Researcher: The target is a DUF2384 domain-containing protein from Gammaproteobacteria: MATATLKSFKPKLPHKANFWFMLGIEDAETGRTDAVHKGFEPKVYRNIVERVKLSQSEFQHVTLIPVSTIKRRLKNEERFNTQESDAIYRLAMLLKLATELFDDEERALGWMRENVYGLGGKRPLDMVSTTVDFEIVKDLIGRLEHGVFS

The starting design is a 74-residue minibinder: MSKEAKEYKKKFKEYLKEAKKRGAISKHMAEFLEEQFEKLLKLAENDPEKREEALNKLKNIVDYLEELLEALAQ

Backbone model:
């Protein structure tokens, strides 16, 4: 019965919930799946490149979304398509997981740009472009989080 | 400081220095590990209730560094 927990008048908002909202990604009960399928608005792009500090050419390198497409979406205030939004979602998830690992966004950003031995010398940022690579970096973060730091 | 904690601290300093020298650990991860290790040492010394947990986490960090170095020796 949850009545006793309602007496706790200081619920802590999960850091994760504020993360998605600040990017402009809907975090409703159905989760972020519907947002990805609908496609992210250009404001999501603007927010994430500001936080990760990416140029358009770097964003193209990381997500495989062409600069010409990025410019067109921004000019026309046009939603990204599902595949583009899925890549943007992986980038956001990398930032979220790395920030949780270090409990420090600045350290996470720095680490995401370093060549990491456990990733075969690749940068975590460079592992966003495909699901296969992204699962490798998620697994590394998970092993560190649960096997070393938890 | 317990004997166990002293031994982990000695190994941590040795292994972290070597990992940095060999490029097995990135700058940001090395700085994070130093901060986490120091916090865990203090926790192990000052909180009897959490001492065993803190000691286990110190061991986990040392073991991780050892694994990095062993992988390089391949």
């Amino acid at each position: 019965m949850a009545t006793a927990t309602l007496k706790s008048f200081k619920p802590k908002l999960p850091h994760k919930a504020n993360f998605w909202f600040m990017l402009g990604i809907e975090d409703a009960e159905t989760g972020r799946t519907d947002a990805v399928h609908k496609g992210f608005e250009p404001k999501v792009y603007r927010n994430i490149v500001e936080r990760v500090k990416l140029s358009q050419s770097e964003f193209q390198h990381v997500t495989l979304i062409p600069v010409s497409t990025i410019k067109r979406r921004l000019k026309n205030e046009e939603r990204f398509n599902t595949q583009e939004s899925d890549a943007i979602y992986r980038l956001a998830m990398l930032l979220k997981l790395a920030t949780e690992l270090f409990d420090d966004e600045e350290r996470a950003l720095g680490w995401m740009r370093e060549n990491v031995y456990g990733l075969g010398g690749k940068r975590p940022l460079d592992m966003v472009s495909t699901t296969v690579d992204f699962e490798i970096v998620k697994d590394l973060i998970g092993r560190l989080e649960h096997g070393v730091f938890s | 400081m317990s004997k166990e904690a002293k031994e982990y601290k000695k190994k941590f300093k040795e292994y972290l220095k070597e990992a940095k020298k060999r490029g097995a650990i990135s700058k940001h991860m090395a700085e994070f590990l130093e901060e986490q290790f120091e916090k865990l040492l203090k926790l192990a010394e000052n909180d009897p209730e959490k001492r065993e947990e803190a000691l286990n986490k110190l061991k986990n960090i040392v073991d991780y560094l050892e694994e990095l170095l062993e992988a390089l020796a391949q």

How does it sit on the target?

Modeller: The structures and binding effects here are all computed, so however plausible they seem, none is a measurement. On the binder's second helix, M29, F32 and L33 cover an aromatic patch formed by target F102, W111 and F149. Binder S26, K27 and H28 hydrogen-bond to target E114, and binder E35 forms a salt bridge with target R107. From the third helix, K57 meets target S150, Y64 rests against target L144 and V148, and A71 and L72 reach target Y117. This is our first baseline.

Researcher: What does A24P+K27A do?

Modeller: Predicted binding is weaker. Binder residue 24 only grazes target Y117 either way, and residue 27 keeps its backbone hydrogen bond to target E114. The contacts don't explain the loss, though proline may constrain the loop, or the lysine's charge may matter near that glutamate.

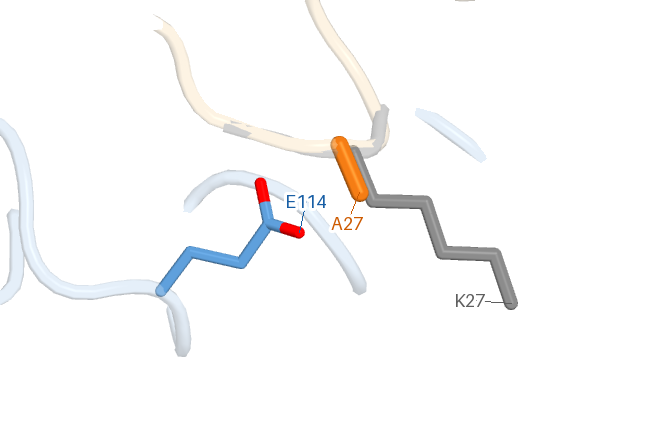
K27A beside target E114, with the old side chain gray, the new one orange and the target blue. Each close-up shows one of several predicted models, with close polar atoms joined by dashes; the discussion ignores those that don't recur across predictions.

Researcher: And H28S+A71E?

Modeller: This candidate has stronger predicted binding and becomes the baseline. Serine gives up the histidine's contacts with target R107 and G110, but still touches W111 and keeps both backbone and side-chain hydrogen bonds to E114. Binder residue 71 loses its backbone bond to target Y117, while binder L68 settles against that ring. Neither change can be credited alone.

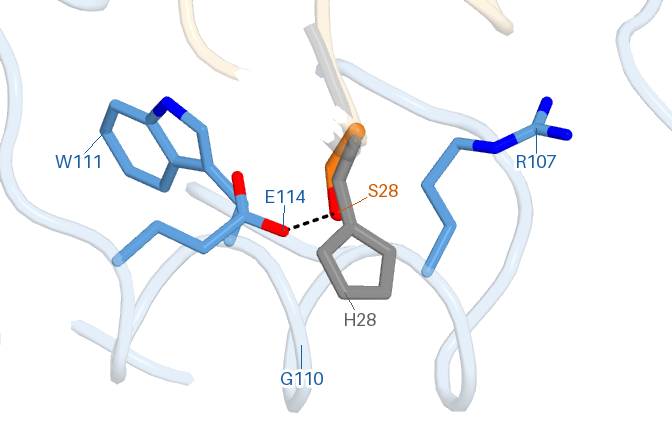
H28S with target R107, G110, W111 and E114.

Researcher: How does E31Y+E35R fare?

Modeller: Predicted binding is far weaker. The tyrosine leans on target R107, which binder E31 hardly reached, but residue 35 trades its salt bridge with R107 for one with target D103. The pose shifts, separating binder M29 from target F102 and binder F32 from R107. Removing two negative charges and adding a positive one probably suits the surroundings of that arginine poorly.

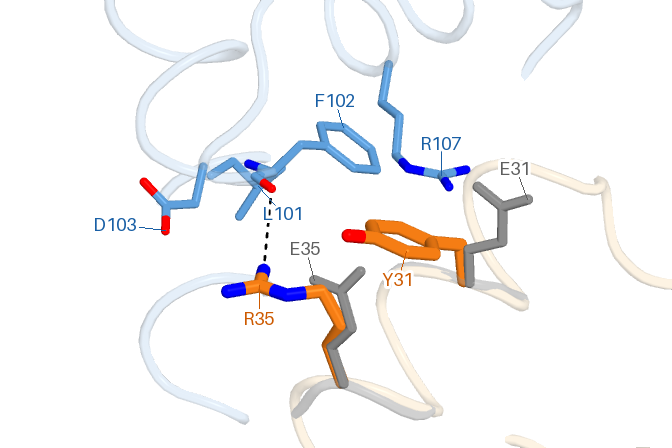
E31Y+E35R near target F102, D103 and R107, with the old binder laid onto the new pose.

Researcher: What about F32D+Y64F?

Modeller: It gives far weaker predicted binding, with no reliable placement from which to read new contacts. In the baseline, binder F32 lies against target F102, R107 and F149, and binder Y64 against target L144 and V148. I suspect the aspartate, since burying a charge among aromatic rings is costly and Y64F removes only a hydroxyl, but the changes aren't separated.

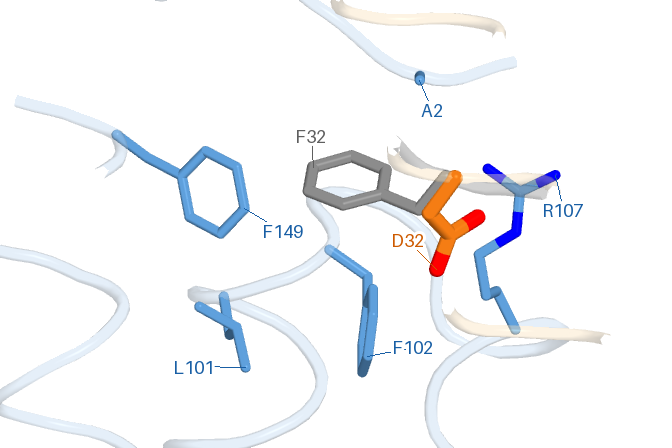
F32D laid onto the earlier design's pose, near target F102, R107 and F149.

Researcher: What happens with S28L+N60V?

Modeller: Predicted binding weakens. Leucine adds contact with target F102 and G110, and valine reaches target H146 and G147, where asparagine only skimmed the surface. However, residue 28 loses its hydrogen bonds to target E114, and in the shifted pose binder F32 leaves target R107 and F149. The added nonpolar contact apparently doesn't repay those losses.

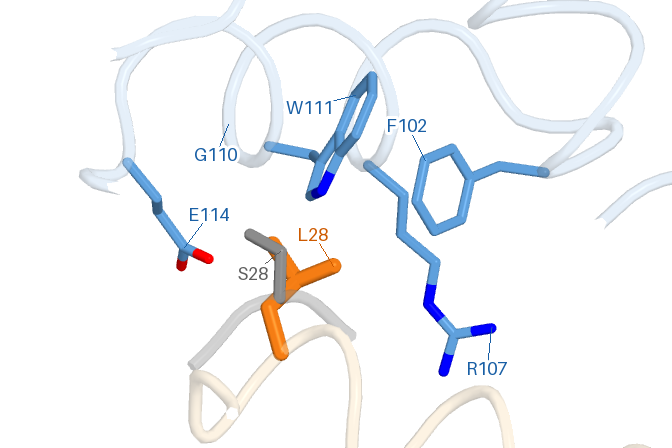
S28L among target F102, R107, G110, W111 and E114.

Researcher: And K50A+I61V?

Modeller: Weaker predicted binding again. Binder K50 has no consistent partner, whereas alanine brushes target L6. Residue 61 stays at the fringe of target V148. Binder Q36, L43 and E53 gain contacts near the target's N-terminus, so the contacts offer no clear reason for the decline.

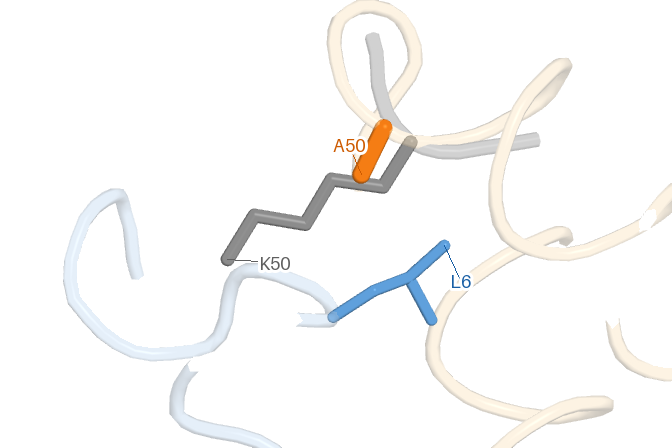
K50A beside target L6.

Researcher: How does Q36F+Y64I compare?

Modeller: Its predicted binding is weaker than the baseline's. Phenylalanine reaches target F9, V148 and F149, where glutamine had no lasting contact. Isoleucine keeps target V148 but exchanges L144 for G147, the pose shifts, and binder L33 loses target F149. The new ring may displace useful packing, or isoleucine may lack the tyrosine's reach.

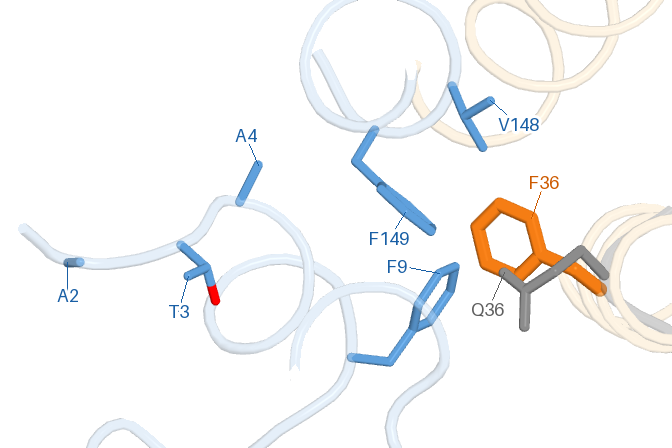
Q36F with nearby target residues, including F9, V148 and F149.

Researcher: What does K39Q+E71R give?

Modeller: Predicted binding is about the same, so the baseline stays. Glutamine finds target L6, which the lysine didn't engage, and arginine at 71 touches target Y117 as lightly as glutamate does. This suggests that the charge at binder position 71 matters little, unless the two changes offset each other.

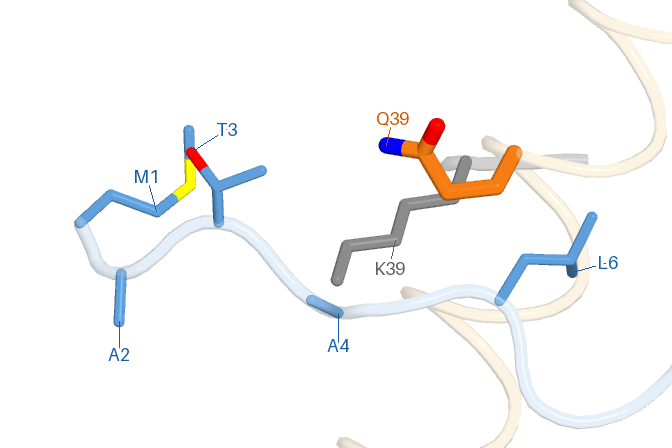
K39Q beside the target's N-terminal residues, including L6.

Researcher: What about S26T+E67S?

Modeller: Predicted binding is stronger, and both changes carry forward. Threonine keeps the serine's hydrogen bond to target E114 and also touches target V116, plausibly because it adds a methyl group while retaining the hydroxyl. Binder residue 67 has no stable target contact before or after. That makes S26T the easier explanation, though an indirect effect of E67S remains possible.

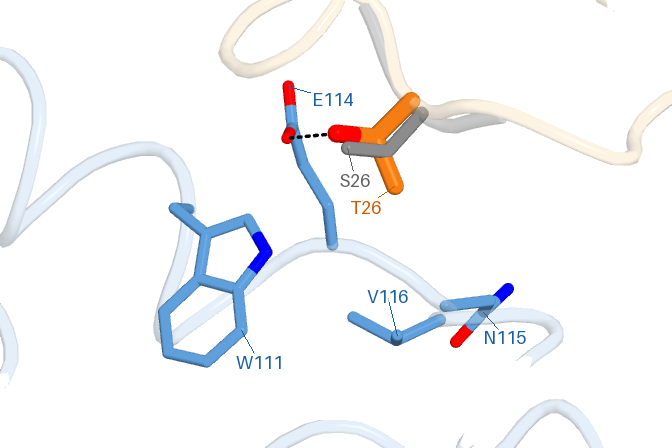
S26T with target W111, E114, N115 and V116.

Researcher: And G23N+L72M?

Modeller: There is essentially no difference in predicted binding, and neither change is kept. Binder residue 23 remains at the edge of target Y117, while methionine lies against that ring as leucine does. One medium-sized hydrophobic side chain seems to stand in for the other.

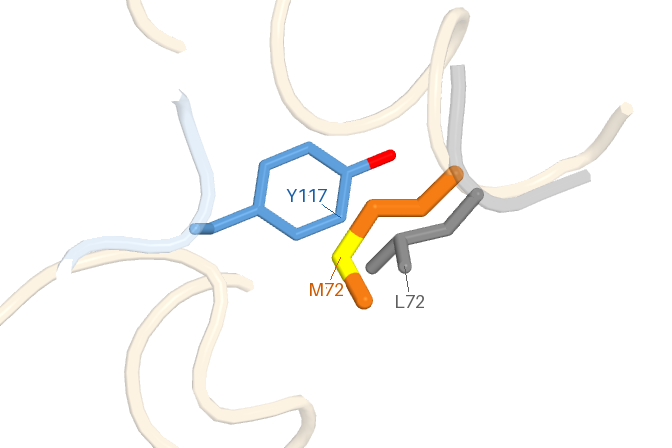
L72M beside target Y117.

Researcher: How does S28K+Y64E fare?

Modeller: Predicted binding becomes far weaker. Lysine stretches across target R107, G110, W111 and E114, keeping the backbone hydrogen bond to E114 but losing the side-chain one. Glutamate at 64 retains target V148 but loses L144, and puts a charge beside a nonpolar surface. Either change could be costly.

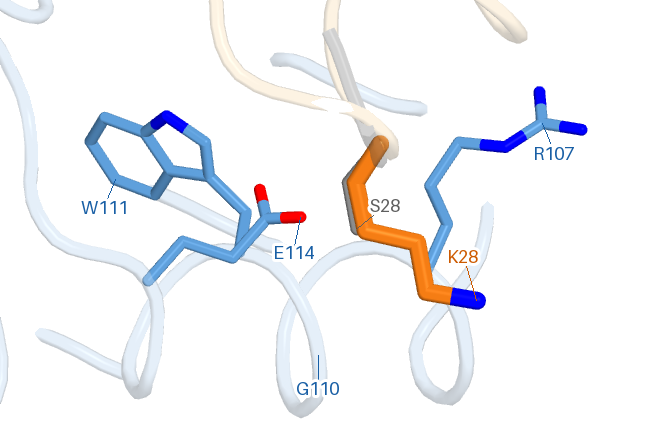
S28K with target R107, G110, W111 and E114.

Researcher: What happens with S28Q+L68F?

Modeller: The result is weaker predicted binding. Phenylalanine at 68 meets target Y117, as leucine does. Glutamine covers the same target residues as lysine did, and it too lacks the serine's side-chain bond to target E114. Its amide can donate hydrogen bonds, so it may simply be too long to line one up here, although L68F could share the blame.

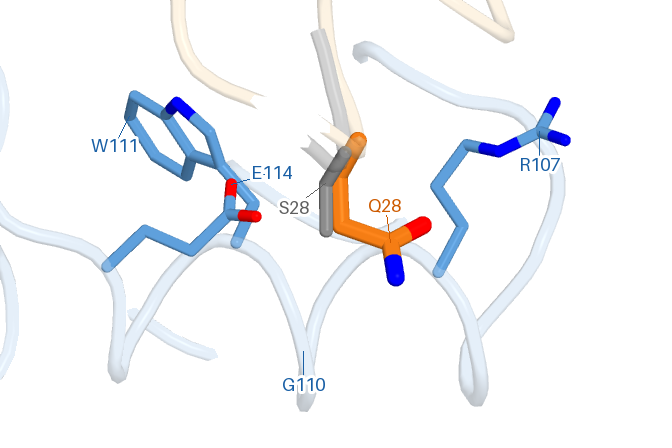
S28Q with target R107, G110, W111 and E114.

Researcher: And S28N+L33M?

Modeller: Predicted binding is stronger, making this the new baseline. Asparagine spreads beyond the serine's footprint to target R107 and G110, while retaining W111 and both kinds of hydrogen bond to E114. Being one carbon shorter than glutamine may place its amide better. Methionine keeps the leucine's contact with target F149, binder I61 joins it there, and binder M29 regains target W111, lost with H28S+A71E. Binder K27 also recovers its backbone bond to E114. The gain belongs to the pair.

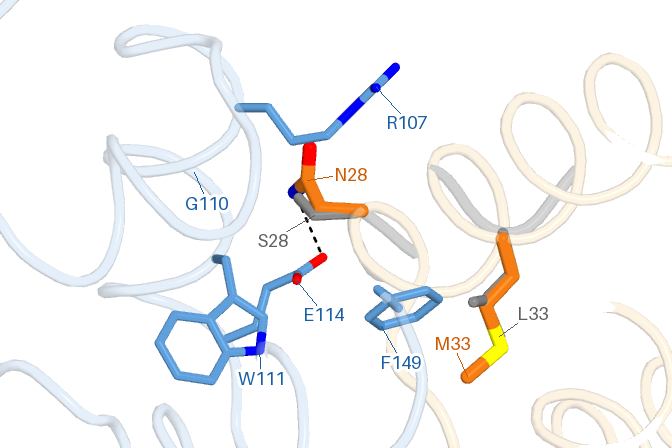
S28N+L33M with target R107, G110, W111, E114 and F149.

Researcher: What does F32Y+Y64K do?

Modeller: It weakens predicted binding. Tyrosine at 32 keeps target F102 and R107 and hydrogen-bonds to the backbone of target L101, but leaves F149. Lysine at 64 touches target G147 instead of L144 and V148. Nearby contacts rearrange, with binder I25 and L65 reaching F149 as binder I61 loses it. The new hydrogen bond seems not to compensate for the original aromatic packing.

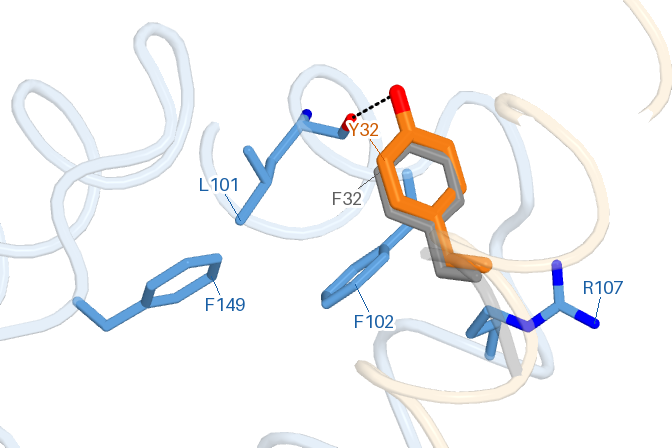
F32Y with target L101, F102, R107 and F149.

Researcher: How about M33Y+I61Y?

Modeller: Predicted binding is much weaker. Both tyrosines keep target F149 and add V148, but binder M29 loses F149, binder Y64 loses target L144, and binder E71 slips from target Y117. Two bulky rings converging on one spot probably crowd out their neighbours.

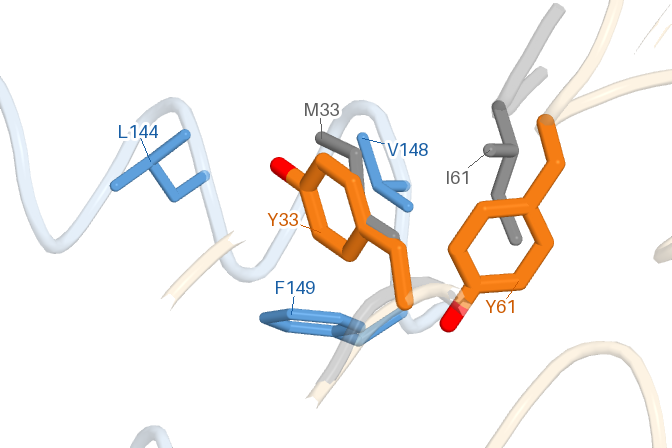
M33Y+I61Y with target L144, V148 and F149.

Researcher: And K27P+I61M?

Modeller: Predicted binding is roughly unchanged, so the baseline stands. Proline has no backbone NH, and residue 27 loses its hydrogen bond to target E114. Methionine takes over the isoleucine's contact with target F149, and binder E31 gains a salt bridge with target R107. The loss and gain may cancel.

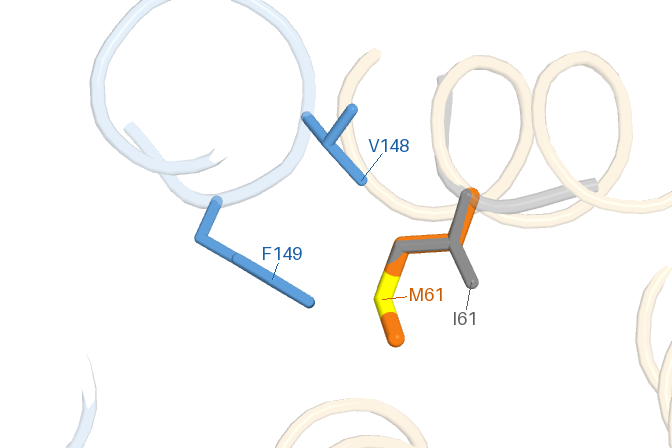
I61M beside target V148 and F149.

Researcher: Which design comes out best overall?

Modeller: The one carrying S26T+H28N+L33M+E67S+A71E, whose predicted binding is far stronger than the starting design's and whose interface is modelled with confidence: MSKEAKEYKKKFKEYLKEAKKRGAITKNMAEFMEEQFEKLLKLAENDPEKREEALNKLKNIVDYLESLLEELAQ

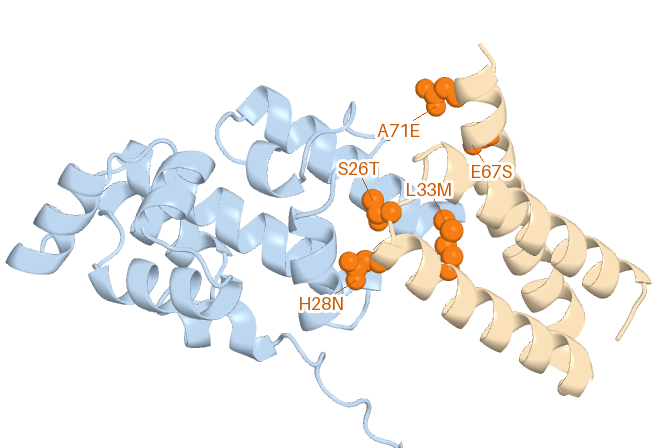
The final complex, with the target pale blue, the binder pale orange and side chains that differ from the start as orange spheres.

Researcher: So what does this target want from a binder?

Modeller: The predictions favor hydrogen bonds around target E114 next to a well-fitted hydrophobic patch, though paired changes make each single-position preference an inference. Binder position 26 suits a small hydroxyl side chain, with threonine also reaching target V116. Position 28 suits a compact hydrogen-bond donor, asparagine or serine. Candidates with leucine, lysine or glutamine there all lose the side-chain bond to E114 and are predicted to bind more weakly.

Against target F102, W111 and F149, the favored binder set is M29, F32, methionine or leucine at 33, and isoleucine or methionine at 61. Binder Y64 covers target L144 and V148, acidic E35 pairs with target R107, and hydrophobic side chains at 68 and 72 meet target Y117.

The predictions argue against charges at binder positions 32 and 64, a positive charge at 35, and large rings at 33 and 61 together. They also discourage adding contacts at the expense of those already holding the binder in place.